The target is the S23 ribosomal protein from Hyphomicrobiales, or one domain of it, with this sequence: MRDYRDLIVWQEAMDIAEEIYVLTRAFPREELYGITSQMRRCAVSIPANIAEGFGRAQRRTFIQFLRIAQGSLKELETHTMLCIRIGLLSQEQAAKLEPNYTKLGKRLVSFVRSLDQDGARA

The site is largely helical, with adjoining loops, and is addressed by a 69-residue minibinder that starts as: MKKLTLKDAEDFVEENKDSSPSEIRKNKEEFLKKFGLDIESDGAMAFYALVVFKEIDKKDIKNFVKAVQ

On the target, the site spans the N-terminal segment through Ile8, a patch from Gly53 to Phe62, and a stretch from Arg107 to Asp118. No binder here has been made or tested; all structures and binding effects are predicted.

The first mutant changes binder Asp42, which forms a salt bridge with target Arg107 and a hydrogen bond with Ser110, to Pro. In short, better binding is predicted, and this becomes the parent sequence. Pro42 keeps only packing against Ser110, so the gain may come from stiffening the start of helix 3.

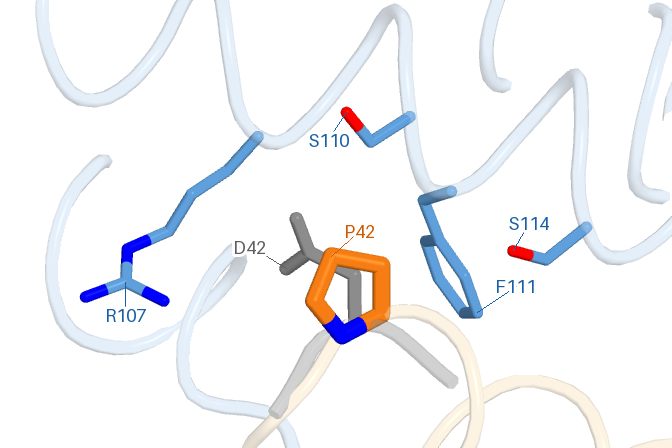
Asp42 to Pro, with the old side chain gray, the new one orange, and target Arg107, Ser110 and Phe111 blue. In every panel, a dashed line is a polar contact in that particular model; the discussion ignores those that don't recur across predictions.

Phe53 to Gln is paired with Asn63 to Trp. Phe53, in helix 3, lies against target Phe54, Ala57, Gln58, Arg59 and Phe62; Asn63, in helix 4, touches target Ala120. The target is predicted to be bound far worse than by the parent sequence. The mutant cannot be placed reliably, perhaps because a polar amide suits the aromatic patch poorly, though either mutation could be responsible.

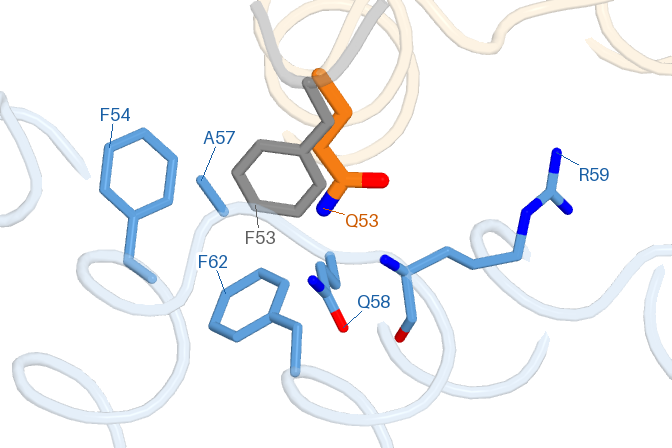
Phe53 to Gln, overlaid on the parent pose beside target Phe54 and Phe62.

Glu40 to Tyr, Pro42 to Leu and Lys59 to Asn come together. Loop residue Glu40 grazes target Ile8 and Arg107, Pro42 meets target Ser110, and Lys59 in helix 4 touches target Gln117 and pairs with Asp118. Computed affinity drops sharply. No dependable binding mode emerges, leaving the cause unresolved.

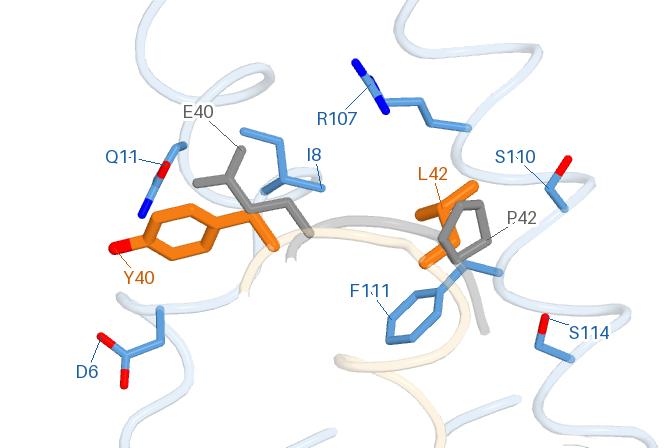
Pro42 to Leu and Glu40 to Tyr near target Ile8, Arg107 and Ser110.

Phe53 to Ile alone replaces the ring lying against target Phe54 and Phe62. One would expect this mutant to bind more weakly than the parent sequence. Ile53 retains target Phe54, Ala57 and Gln58 but loses Arg59 and Phe62, suggesting that reach matters as well as hydrophobicity.

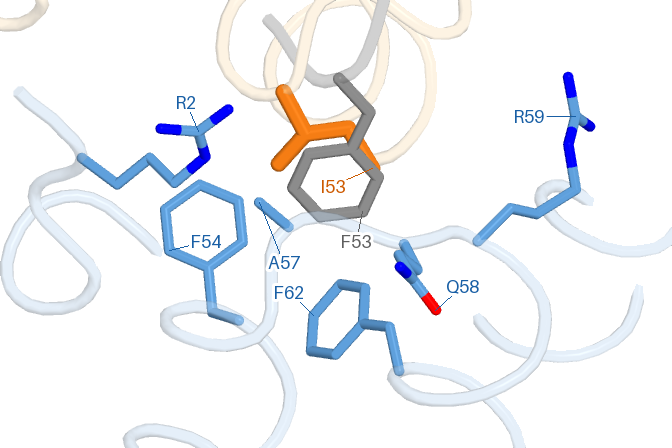
Phe53 to Ile with target Phe54, Arg59 and Phe62.

Ala49 to Val enlarges a helix 3 residue that only brushes target Phe54, Phe62 and Leu115. In brief, the prediction is little change, and the mutation is set aside. Val49 packs against these residues and target Phe111, but the added contact brings no evident gain.

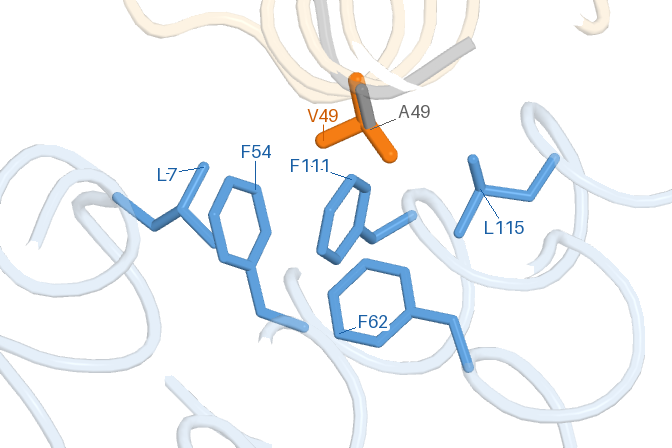
Ala49 to Val among target Phe54, Phe62, Phe111 and Leu115.

Leu50 to Asp, Glu55 to Tyr and Asp60 to Glu alter residues that hold target Arg59 by packing, backbone hydrogen bonds and a salt bridge, respectively. Leu50 also touches target Leu115. The target is expected to be held far less well, and no reliable complex is found. Burying a charge at position 50 is one plausible cause.

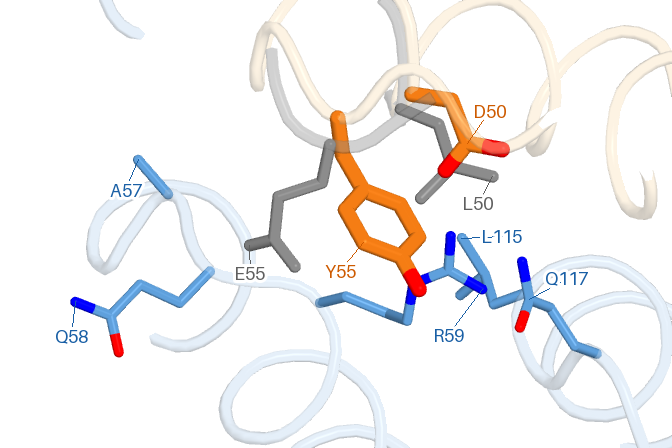
Glu55 to Tyr and Leu50 to Asp, overlaid on the parent pose near target Arg59 and Leu115.

Pro21 to Asp changes a helix 2 residue resting on target Met1. Modelled affinity holds about steady, and the parent sequence stays. Asp21 skims target Met1 and Arg2, while binder Arg25 gains a salt bridge to target Asp3; this edge appears tolerant.

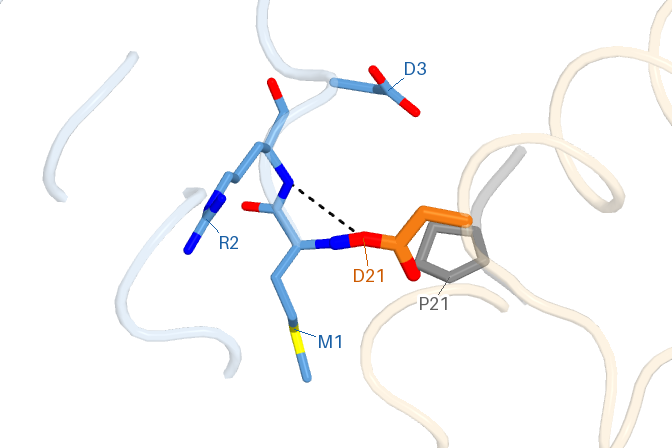
Pro21 to Asp beside target Met1, Arg2 and Asp3.

Lys59 to Leu and Asp60 to Gly replace helix 4 residues that contact target Gln117 and form salt bridges to target Asp118 and Arg59, respectively. Much weaker binding than the parent's is expected. Neither replacement keeps a lasting contact, and binder Asp57 loses its hydrogen bond to Gln117, suggesting that this polar network anchors the helix.

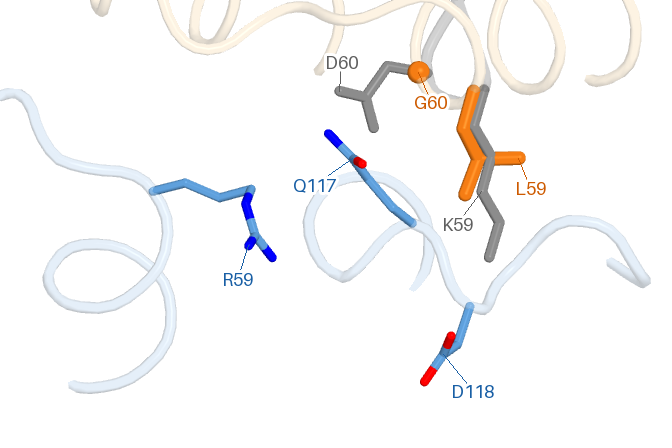
Lys59 to Leu and Asp60 to Gly with target Arg59, Gln117 and Asp118.

Ala46 to Phe accompanies Lys59 to Thr. Ala46, in helix 3, nestles against target Phe111, Ser114 and Leu115, while Lys59 meets target Gln117 and Asp118. The predicted result is far worse binding. The binder finds no convincing placement; a ring may not fit at position 46, although the loss of Lys59 could also contribute.

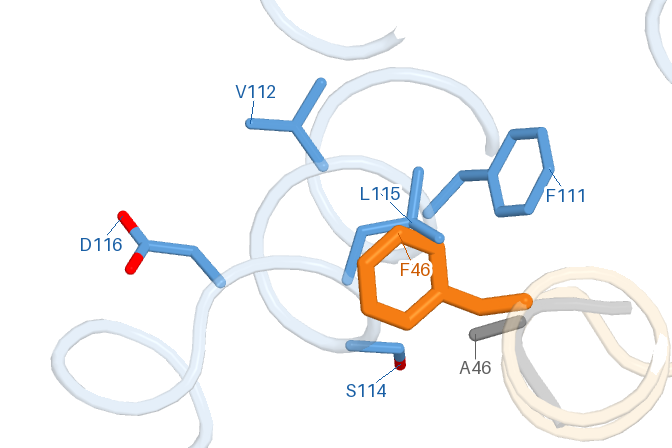
Ala46 to Phe, overlaid on the parent pose against target Phe111, Ser114 and Leu115.

Gly43 to Ala and Met45 to Gln both lie in helix 3, where Gly43 grazes target Ser114 and Met45 contacts target Ile8, Val9 and Phe111. The target is predicted to be bound better, and both mutations join the parent sequence. Gln45 lies against target Leu7, Ile8 and Phe111 and hydrogen bonds to the Ile8 backbone, while binder Glu40 regains a backbone hydrogen bond to target Arg107. Ala43 adds no contact but may stabilize the helix, so either mutation could help.

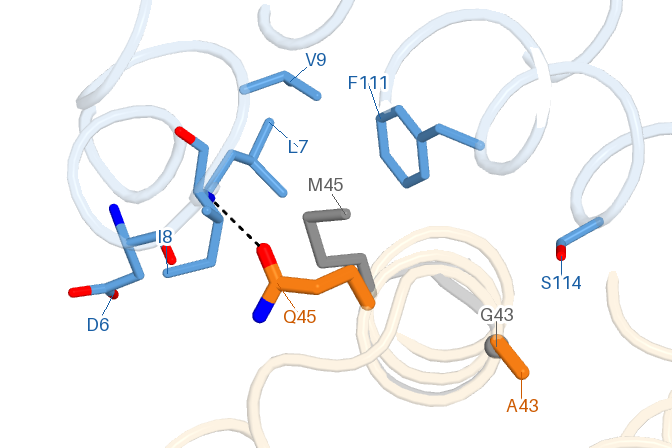
Met45 to Gln and Gly43 to Ala near target Leu7, Ile8, Phe111 and Ser114.

Leu32 to Ala, Phe53 to Met and Ile56 to Phe are combined. Phe53 covers the target's Phe54 patch, whereas Leu32 in helix 2 and Ile56 in a loop make no persistent target contact. Computed affinity goes down. Met53 keeps target Phe54, Ala57 and Phe62 but loses Gln58 and Arg59, Phe56 brushes Arg59, and Ala32 stays out of contact. Their effects cannot be separated here.

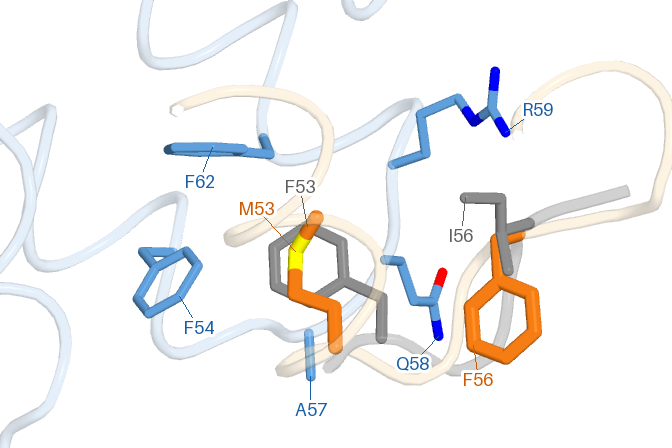
Phe53 to Met and Ile56 to Phe with target Phe54, Arg59 and Phe62.

Glu40 to Phe changes the loop residue that rests on target Ile8 and makes a backbone hydrogen bond to target Arg107. One would expect a weaker hold than the parent's. Phe40 scarcely reaches either partner, possibly because the ring shifts the loop.

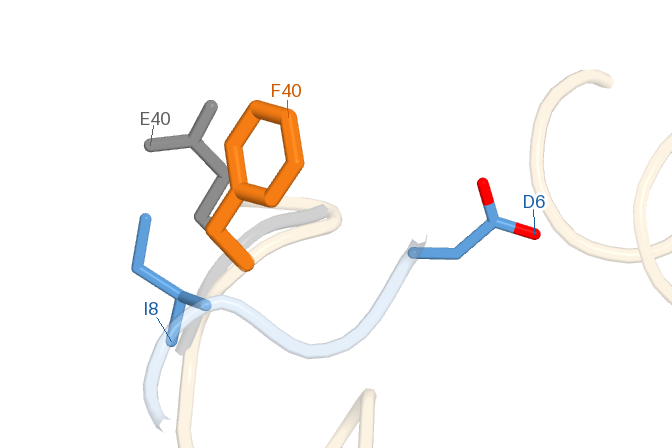
Glu40 to Phe near target Asp6 and Ile8.

Phe53 to Met and Ile56 to Phe recur as a pair, replacing the ring on the target's Phe54 patch and the noncontacting loop residue. In short, worse binding is predicted. Met53 again misses target Gln58 and Arg59, and Phe56 only grazes Arg59. The decline evidently does not require mutating binder Leu32.

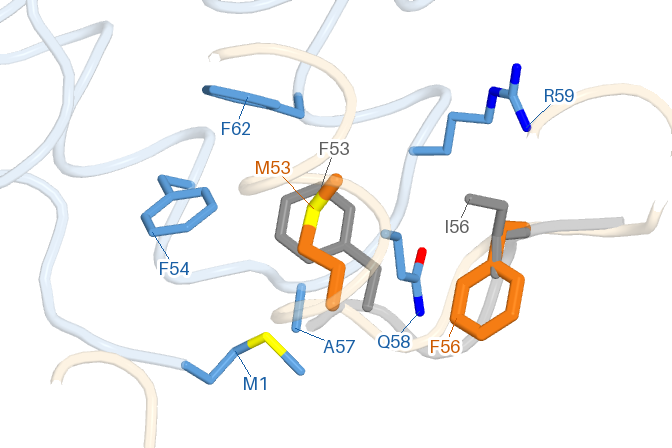
Phe53 to Met and Ile56 to Phe beside target Phe54, Gln58 and Arg59.

Arg25 to Gly is combined with Phe53 to Met and Ile56 to Phe; Arg25, in helix 2, forms a salt bridge with target Asp6. The target is expected to be bound far worse than by the parent sequence. Neither Gly25 nor Phe56 holds a target contact. Losing the arginine seems to deepen the penalty, at least in this already weakened background.

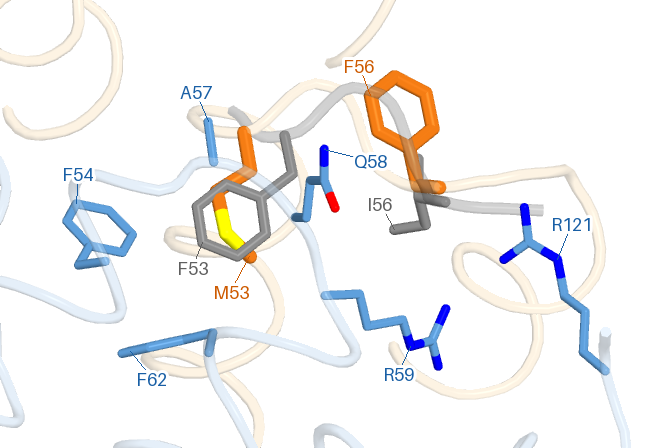
Phe53 to Met and Ile56 to Phe with target Phe54, Arg59, Phe62 and Arg121.

Phe53 to Met alone replaces the ring spanning target Phe54, Arg59 and Phe62. Predicted affinity stays about level, and the parent sequence keeps Phe53. Unlike isoleucine, methionine still reaches target Phe62, which may explain the tolerance. This points to Ile56 to Phe as the liability in the pair, though its sparse contacts do not show why.

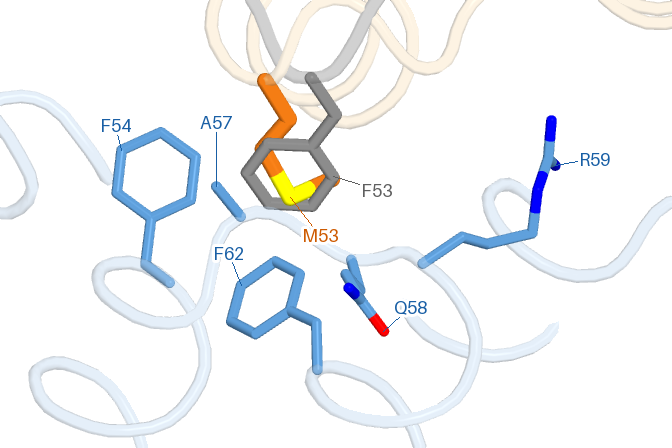
Phe53 to Met against target Phe54, Ala57 and Phe62.

Arg25 to Gly, Lys28 to Phe and Ala49 to Val are made together. Arg25 pairs with target Asp6, Lys28 in helix 2 has no regular target partner, and Ala49 touches target Phe54. This mutant is expected to bind more tightly and becomes the parent sequence. Val49 contacts target Phe54, Phe62 and Leu115, and binder Gln45 adds a hydrogen bond to the target Asp6 backbone. Gly25 merely skims target Met1, and Phe28 makes no stable contact. Fuller packing may help, but Val49 alone was neutral earlier, so the gain belongs to the combination.

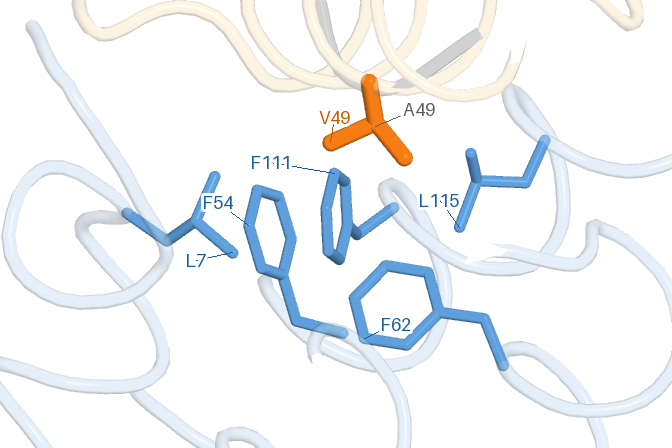
Ala49 to Val among target Phe54, Phe62 and Leu115.

Phe53 to Asp and Asp60 to Thr replace the ring on the target's Phe54 patch and the carboxylate bonded to target Arg59 and Gln117. The prediction, in brief, is far worse binding, and neither is kept. No trustworthy arrangement emerges, plausibly because a charge faces aromatic residues while a salt bridge is removed.

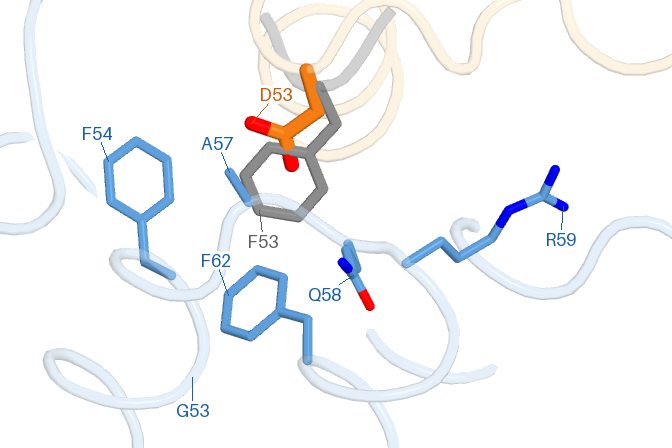
Phe53 to Asp with target Phe54, Arg59 and Phe62.

The best design, predicted to bind far better than the start through a confidently modelled interface, carries Gly25, Phe28, Pro42, Ala43, Gln45 and Val49: MKKLTLKDAEDFVEENKDSSPSEIGKNFEEFLKKFGLDIESPAAQAFYVLVVFKEIDKKDIKNFVKAVQ

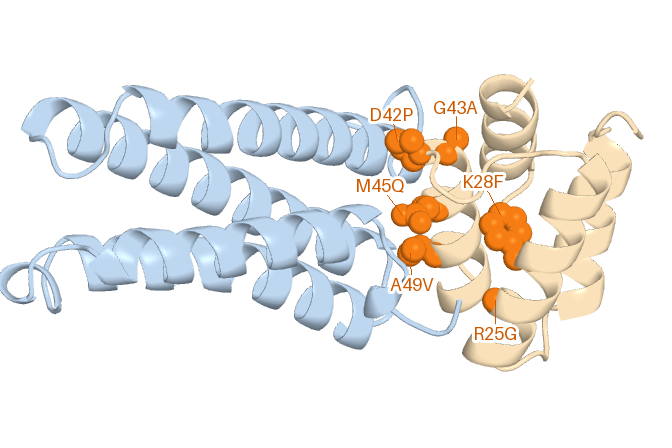
The final complex, with the target pale blue, the binder pale orange, and side chains that differ from the start as orange spheres.

The predictions favor an interface carried by binder helix 3. Position 53 calls for a long nonpolar side chain, Phe or Met, that reaches both target Phe54 and Phe62. Binder Ala46, Val49 and Leu50 cover the neighboring surface around target Phe111 and Leu115. Pro42 is favored near the helix start, as is Ala43 together with Gln45, which hydrogen bonds to the target's N-terminal backbone. Gly25, Phe28 and Val49 are supported only as a set.

Around this core, the predictions favor keeping binder Glu40 against target Ile8 and Arg107, and the charged Glu55, Asp57, Lys59 and Asp60 around target Arg59 and Gln117. They disfavor Ile at binder position 53, Phe at 40 and, alongside Met53, Phe at 56. On the evidence of combined mutations only, they also argue against polar residues at 53, bulk at 46, charge at 50, and removing the helix 4 salt bridges.